Antibody variants against a BON domain-containing protein

The starting design is an antibody Fv that sits across a helix and neighbouring loop of its target, a BON domain-containing protein from the Terrabacteria group. All structures and binding effects here are computed, and none has been measured.

Target sequence: MYEIRLQGQLDQRWRDWFEGFTLAIESDGTTTLTGPVTDQAALHGLLRRIGDLGVTLISLNELHKEHKK

Starting design: VH: EVKLEESGGGLVQPGGSMKLSCVASGFTFDYYIVNWVRQSPEKGLEWVAEIFRYGEIAVTYYAESVKGRFTISSDKSKRSVYLQMNNLRAEDTGIYFCSLKYGLYLYWGQGTLVTVSS VL: QAVVTQESALTTSPGETVTLTCRSSTGDVTDFGAANWVQEKPDHLFTGLIGGMLKRIPGVPARFSGSLIGDKAALTITGAQTDDEAIYFCALRDGDAYVFGGGTKLTVL

The predicted pose of the binder on its target:
């Protein structure tokens, strides 16, 4: 599972580009996408799609149980 | 201010090789897309190759007409993107532009002429 | 592979509103989410106008706007100026590729 934070709000017209992700519009005007990413190729495709839409990527985090090492 | 400058074009015979450079000044981002696009009277604008970068991730894509012959690469420390072109054909003749997309911004260089002729 | 179709030429007058269109042979309007509109002036001077999600690129004059109209992407110039005389290209994402249209030559008389 990955959490992705984007600058600004994502118009509904383009939300289908992120099928399988849950979208949340935050009070600060950013958008959070949460969803599955199966491998590195899928991750790279997602990042390229974000870039294609011209949306600024704020952060990308894997949602595992965080283990302090 | 981001500014792009292509270089490396010139006259080359069929079967030859050439390396194009695209240098970005004022560029400080580590999340961006760079494309090589060529223009010819016969085909208009034609996409050639893309490099997508996010941090240490670098992924490349090619038009079918150039796969196996062209290689796009980058050097982060020099803020440069390159297009190595091998086994050139007359159909590769054109003005080659690099374009940089980051966020809402889209920049184009001024182009470098490649002529493939005997 | 998609074929991208644009009007070959359009004529307008200063102060008029003109709309240029861009259609994909696949008919998939969602491919225009990554569409770009670029202006070419002599000699081979390219300037980006419209970028992702059909938004105007920062710094581009407000008279330029991008939209979807039916099954087409559209570039509208509201209040055309004589220096808007140029060739306008659109491009869309088709799989891993970008595909450009043939360009529209806009004459402003």
């Amino acid at each position: 599972m990955y959490e992705i934070r984007l600058q600004g709000q994502l118009d509904q017209r383009w939300r289908d580009w992120f099928e399988g992700f849950t979208l949340a519009i935050e009070s600060d005007g950013t958008t959070t996408l949460t969803g599955p990413v199966t491998d590195q190729a899928a991750l790279h495709g997602l990042l390229r799609r974000i870039g294609d839409l011209g949306v600024t990527l704020i952060s990308l985090n894997e949602l595992h149980k965080e283990h302090k090492k | 201010e981001v500014k792009l400058e292509e270089s490396g074009g010139g006259l080359v015979q069929p079967g030859g090789s050439m390396k194009l450079s695209c240098v970005a000044s004022g560029f400080t981002f580590d999340y961006y897309i760079v494309n090589w696009v060529r223009q010819s009277p016969e085909k208009g604008l034609e996409w050639v190759a893309e490099i997508f970068r996010y941090g240490e991730i670098a992924v490349t894509y090619y038009a079918e007409s150039v796969k196996g012959r062209f290689t796009i690469s980058s050097d982060k420390s020099k803020r440069s993107v390159y297009l190595q072109m091998n086994n050139l054909r007359a159909e590769d003749t054109g003005i080659y532009f690099c374009s940089l997309k980051y966020g809402l911004y889209l920049y184009w260089g001024q182009g470098t002429l490649v002529t493939v002729s005997s | 592979q998609a074929v991208v179709t644009q009007e070959s030429a359009l004529t307008t007058s200063p102060g008029e509103t003109v709309t240029l269109t861009c259609r994909s042979s696949t008919g998939d309007v969602t491919d225009f989410g990554a569409a770009n509109w670029v202006q070419e002036k002599p000699d081979h001077l390219f300037t980006g106008l419209i970028g992702g999600m059909l938004k105007r690129i920062p710094g581009v004059p407000a008279r330029f706007s991008g939209s979807l109209i039916g099954d087409k992407a559209a570039l509208t110039i509201t209040g055309a100026q004589t220096d808007d005389e140029a060739i306008y290209f659109c491009a869309l994402r088709d799989g891993d590729a970008y595909v450009f249209g043939g360009g529209t030559k806009l004459t402003v008389l």

H: and L: mark the heavy and light chains, each numbered sequentially; unprefixed residues belong to the target. H:Glu50 and L:Asp96 form salt bridges with Arg48, while L:Arg93 and L:Tyr98 engage Asp52. H:Tyr31, H:Phe52 and H:Tyr54 cover Leu47, Leu57 and Leu60, and L:Met53 rests against Trp14, Leu53 and Val55. Each variant is compared with the incumbent, the best design so far.

Q: What does H:p.Leu104Ala do in CDR-H3?

A: It is predicted to strengthen binding and is carried forward. Leucine only grazes Gly54, whereas alanine makes a backbone-to-backbone hydrogen bond with it. The smaller side chain probably lets the main chains approach.

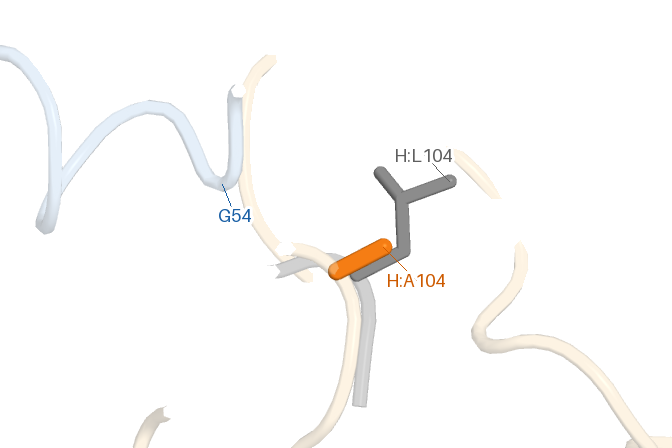
H:p.Leu104Ala beside Gly54, with the old side chain gray, the new one orange and target residues blue. These views use one predicted model apiece and draw its polar contacts as dashes; the discussion ignores those that don't recur across predictions.

Q: How does L:p.Leu54Ile, in CDR-L2, fare?

A: Predicted binding is reduced. Leucine lies against Trp14, but isoleucine merely brushes Arg13, perhaps because it branches nearer the backbone. The antibody shifts, gaining a salt bridge to Arg13 elsewhere but losing H:Tyr31's hydrogen bonds to the Leu47 and Gly51 backbone.

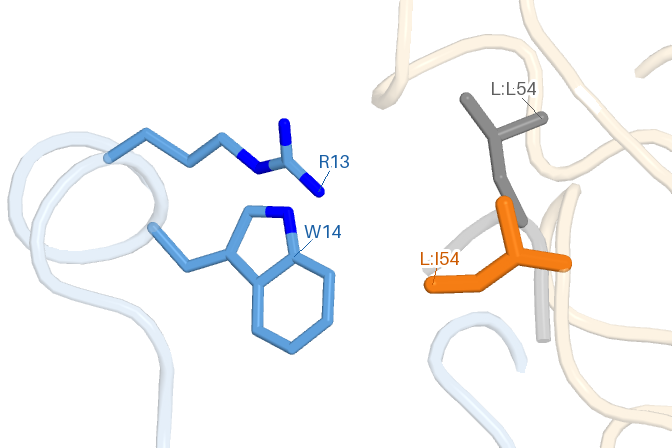
L:p.Leu54Ile with Arg13 and Trp14.

Q: What follows from H:p.Tyr54Arg in CDR-H2?

A: It comes out behind in the prediction. Tyrosine covers Leu47, Leu57 and Leu60; arginine just skims the first two. A charged, flexible side chain seems a poor match for this hydrophobic patch.

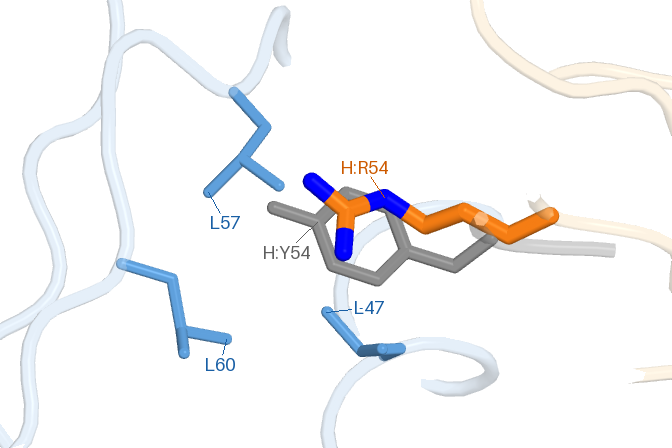
H:p.Tyr54Arg with Leu47, Leu57 and Leu60.

Q: What is the effect of L:p.Arg93His in CDR-L3?

A: It underperforms badly in silico. Arginine bridges to Asp52 despite the like charge of nearby Arg48. Shorter, mostly neutral histidine probably cannot replace that bridge, although the variant's placement is too uncertain to read contacts from.

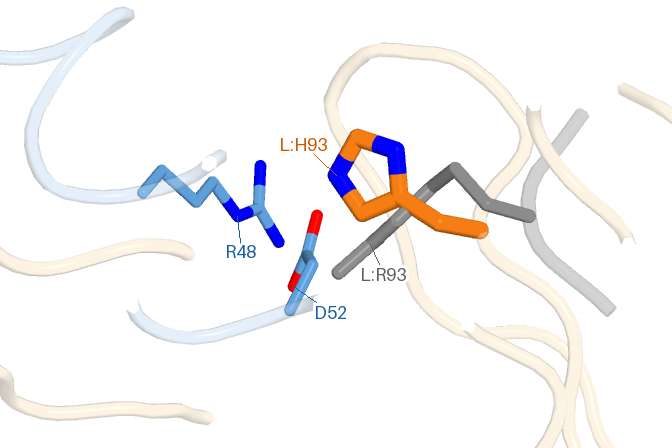
L:p.Arg93His with Arg48 and Asp52.

Q: How about L:p.Val29Gln in CDR-L1 together with L:p.Arg93Pro?

A: The pair is predicted to weaken binding. Valine's faint contact with Trp14 and arginine's bridge to Asp52 disappear, and neither replacement keeps hold of the target. The lost bridge is a plausible cause, but the changes are not separated.

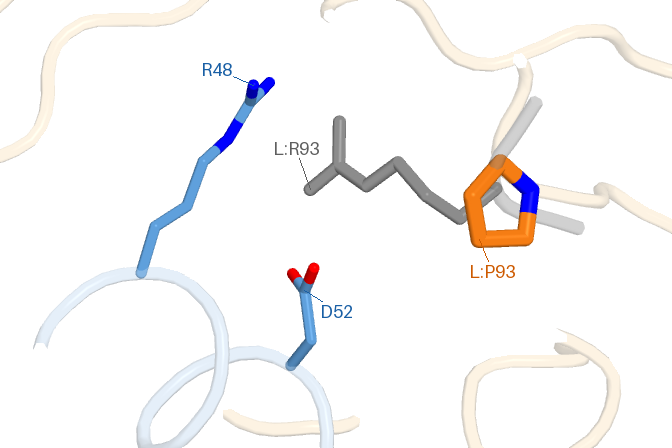
L:p.Arg93Pro with Arg48 and Asp52.

Q: What happens with L:p.Thr30Phe in CDR-L1 and L:p.Met53Trp in CDR-L2?

A: The variant underperforms in silico. Threonine's backbone hydrogen bond to Trp17 goes, and phenylalanine offers no lasting contact. Tryptophan keeps methionine's Trp14 and Leu53 contacts but trades Val55 for Trp17. The antibody moves and H:Tyr31 loses its hydrogen bonds; added bulk at either position might be responsible.

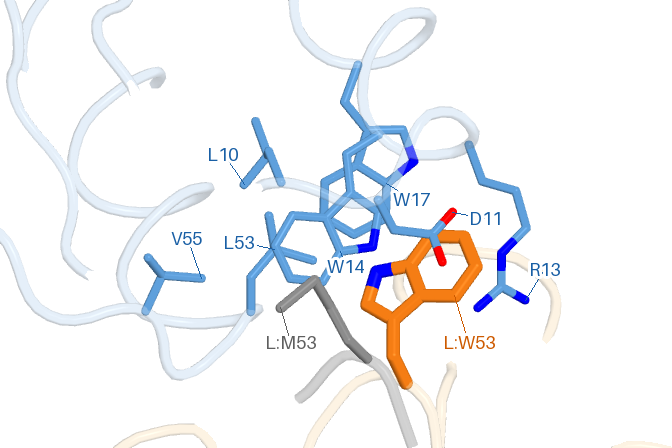
L:p.Met53Trp with Trp14, Trp17, Leu53 and Val55 among the surrounding residues.

Q: Where does H:p.Phe52Leu, in CDR-H2, land?

A: It comes out ahead in the prediction and becomes the incumbent. Leucine touches Leu47 and Arg48 just as phenylalanine does. H:Lys101 gains hydrogen bonds to the Gly51 and Asp52 backbone, while some light-chain contacts with Trp17 lapse. The smaller residue may let the helix settle more favorably.

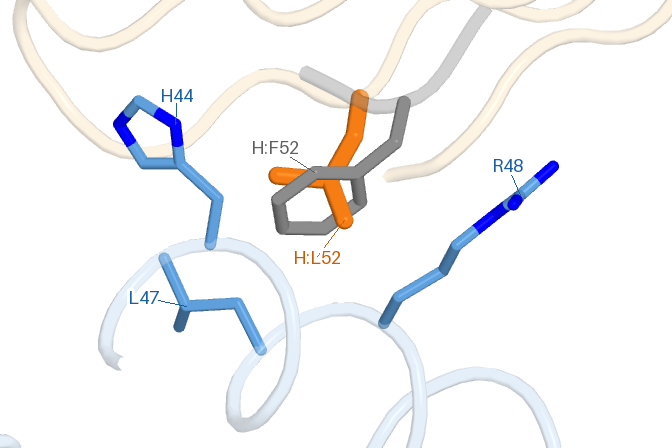
H:p.Phe52Leu with His44, Leu47 and Arg48.

Q: What comes of H:p.Ile33Lys in CDR-H1 with L:p.Asp31Glu in CDR-L1?

A: Predicted binding is reduced. Lysine keeps isoleucine's Gly51 contact and adds a salt bridge to Asp52. Glutamate exchanges aspartate's Trp17 contact for a bridge to Arg13. H:Lys101 loses its bond to Gly51, but the contacts do not clearly explain the result.

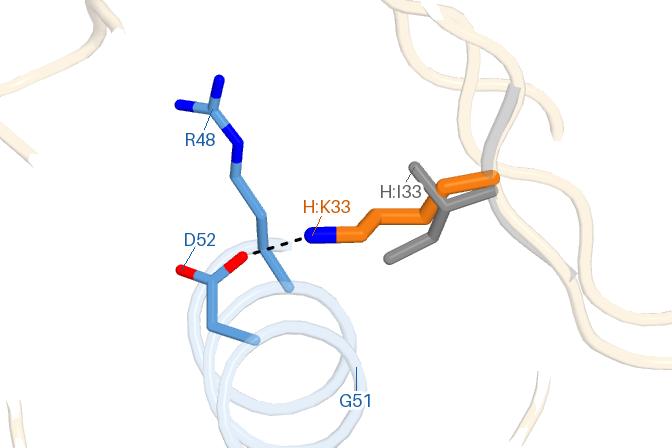
H:p.Ile33Lys with Arg48, Gly51 and Asp52.

Q: And H:p.Ile33Arg with H:p.Arg53Leu in CDR-H2?

A: Predicted binding is improved, and both changes are kept. Though close to Arg48, the new arginine retains the Gly51 contact, hydrogen-bonds to that backbone and bridges to Asp52. H:Tyr31 and H:Lys101 give up their Gly51 bonds. H:53 has no persistent target contact before or after. Arginine's branched head may serve backbone and carboxylate together better than lysine does, but neither change is tested alone.

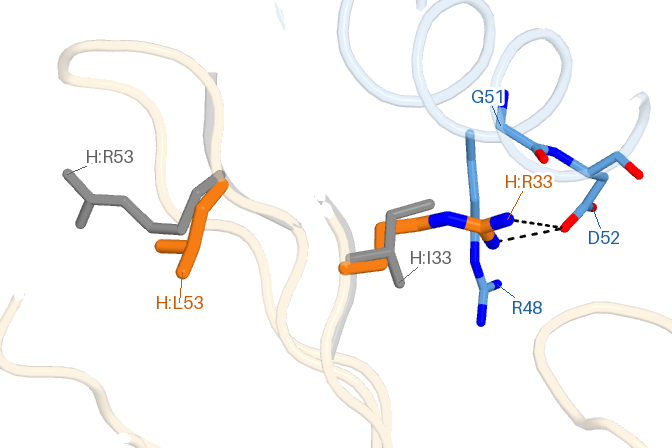
H:p.Ile33Arg and H:p.Arg53Leu with Arg48, Gly51 and Asp52.

Q: What does L:p.Phe32Gly do in CDR-L1?

A: Predicted binding is essentially unchanged, so the incumbent stays. Both residues only brush Trp14, suggesting that the ring contributes little.

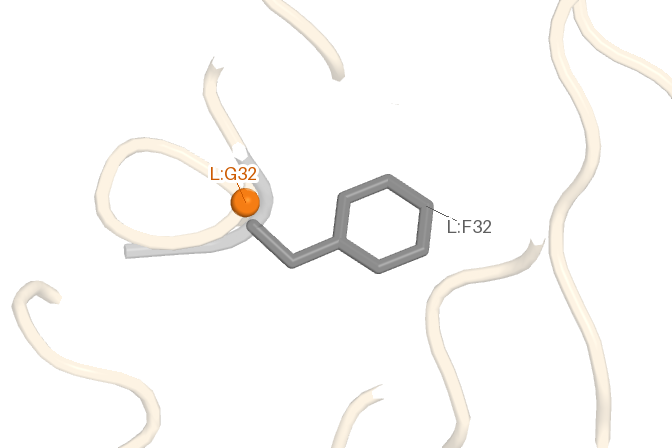
L:p.Phe32Gly, with no target residue near enough to draw.

Q: How do H:p.Asp30Ser in CDR-H1 and H:p.Tyr105Gly in CDR-H3 fare?

A: They come out level in the prediction and are not kept. Neither position consistently touches the target, before or after.

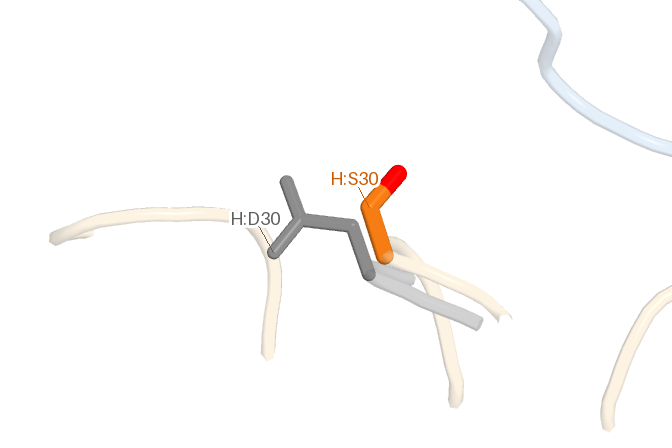
H:p.Asp30Ser, with no target residue in drawing range.

Q: What about H:p.Asp30Ser alone?

A: It roughly matches the incumbent in silico and is set aside. Like aspartate, serine forms no stable contact, so this charge appears dispensable.

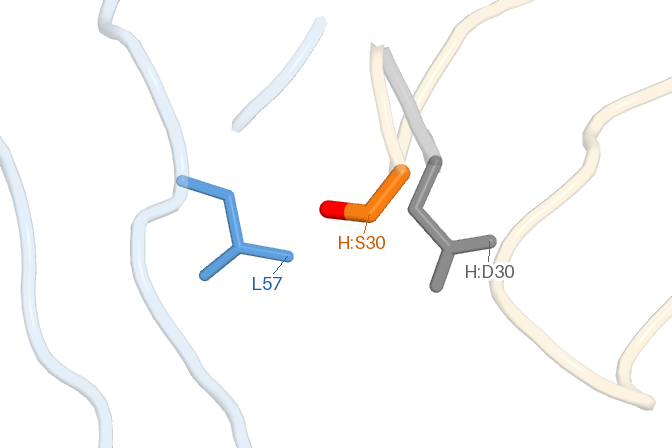
H:p.Asp30Ser with Leu57.

Q: What results from H:p.Tyr31Asn in CDR-H1 plus L:p.Arg93Tyr?

A: The pair is predicted to weaken binding greatly. Asparagine touches Leu57 and bonds to its backbone but abandons tyrosine's hold on Leu47 and Gly51. Tyrosine at L:93 contacts Arg48 and Asp52, with a hydrogen bond replacing the Asp52 salt bridge. L:Asp96 also loses its bridge to Arg48. Either change could matter, though every variant lacking L:Arg93 falls behind.

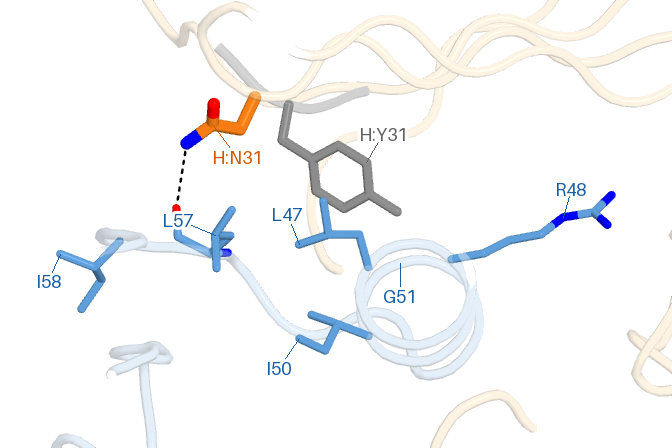
H:p.Tyr31Asn with Leu47, Gly51, Leu57 and their neighbours.

Q: What is the effect of L:p.Tyr98Trp in CDR-L3?

A: Predicted binding is about the same, and tyrosine stays. Tryptophan still lies against Asp52 but drops the hydrogen bond to it and the Arg48 contact. With H:Arg33 and L:Arg93 also facing Asp52, that bond may be expendable.

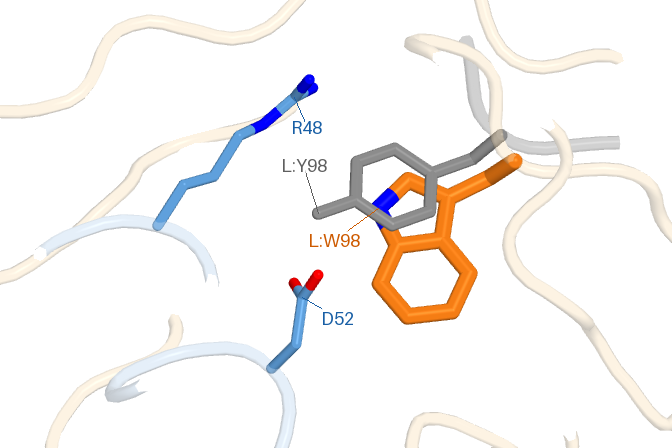
L:p.Tyr98Trp with Arg48 and Asp52.

Q: How does H:p.Tyr54Arg behave in the present incumbent?

A: It again comes out behind in the prediction. Arginine rests against Leu47 but loses Leu57 and Leu60, supporting the inference that this patch prefers a broad, uncharged side chain.

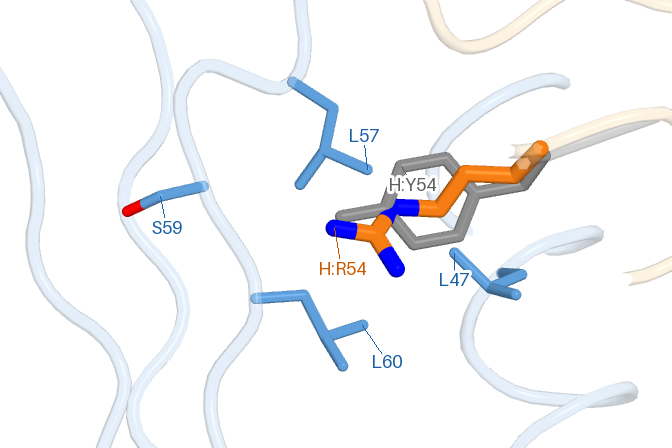
H:p.Tyr54Arg with Leu47, Leu57, Ser59 and Leu60.

The best design overall carries H:p.Leu104Ala, H:p.Phe52Leu, H:p.Ile33Arg and H:p.Arg53Leu. It far outperforms the start in silico, with moderate confidence in its modelled interface.

Final design: VH: EVKLEESGGGLVQPGGSMKLSCVASGFTFDYYRVNWVRQSPEKGLEWVAEILLYGEIAVTYYAESVKGRFTISSDKSKRSVYLQMNNLRAEDTGIYFCSLKYGAYLYWGQGTLVTVSS VL: QAVVTQESALTTSPGETVTLTCRSSTGDVTDFGAANWVQEKPDHLFTGLIGGMLKRIPGVPARFSGSLIGDKAALTITGAQTDDEAIYFCALRDGDAYVFGGGTKLTVL

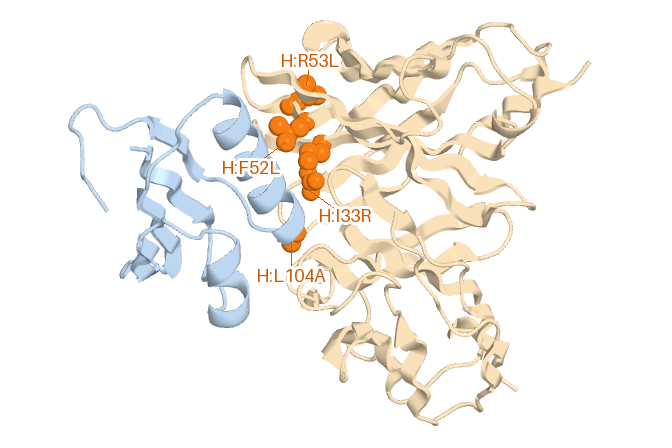
The final complex, with the target pale blue, the binder pale orange and side chains that differ from the start as orange spheres.

The predictions favor a binder that meets both charges on the helix: acidic H:Glu50 and L:Asp96 for Arg48, and L:Arg93 for Asp52, joined by H:Arg33, whose benefit is seen only alongside H:Leu53. They favor tyrosines at H:31 and H:54 over the leucine patch, leucine at H:52, and a small residue at H:104 beside the Gly54 backbone. Near Trp14, L:Met53 and L:Leu54 are best retained, while H:30, H:105, L:32 and L:98 tolerate the replacements tried. They disfavor replacing L:Arg93, putting arginine on the leucine patch, swapping L:Leu54 for isoleucine and enlarging L:30 and L:53 together. Extra salt bridges alone do not guarantee better predicted binding.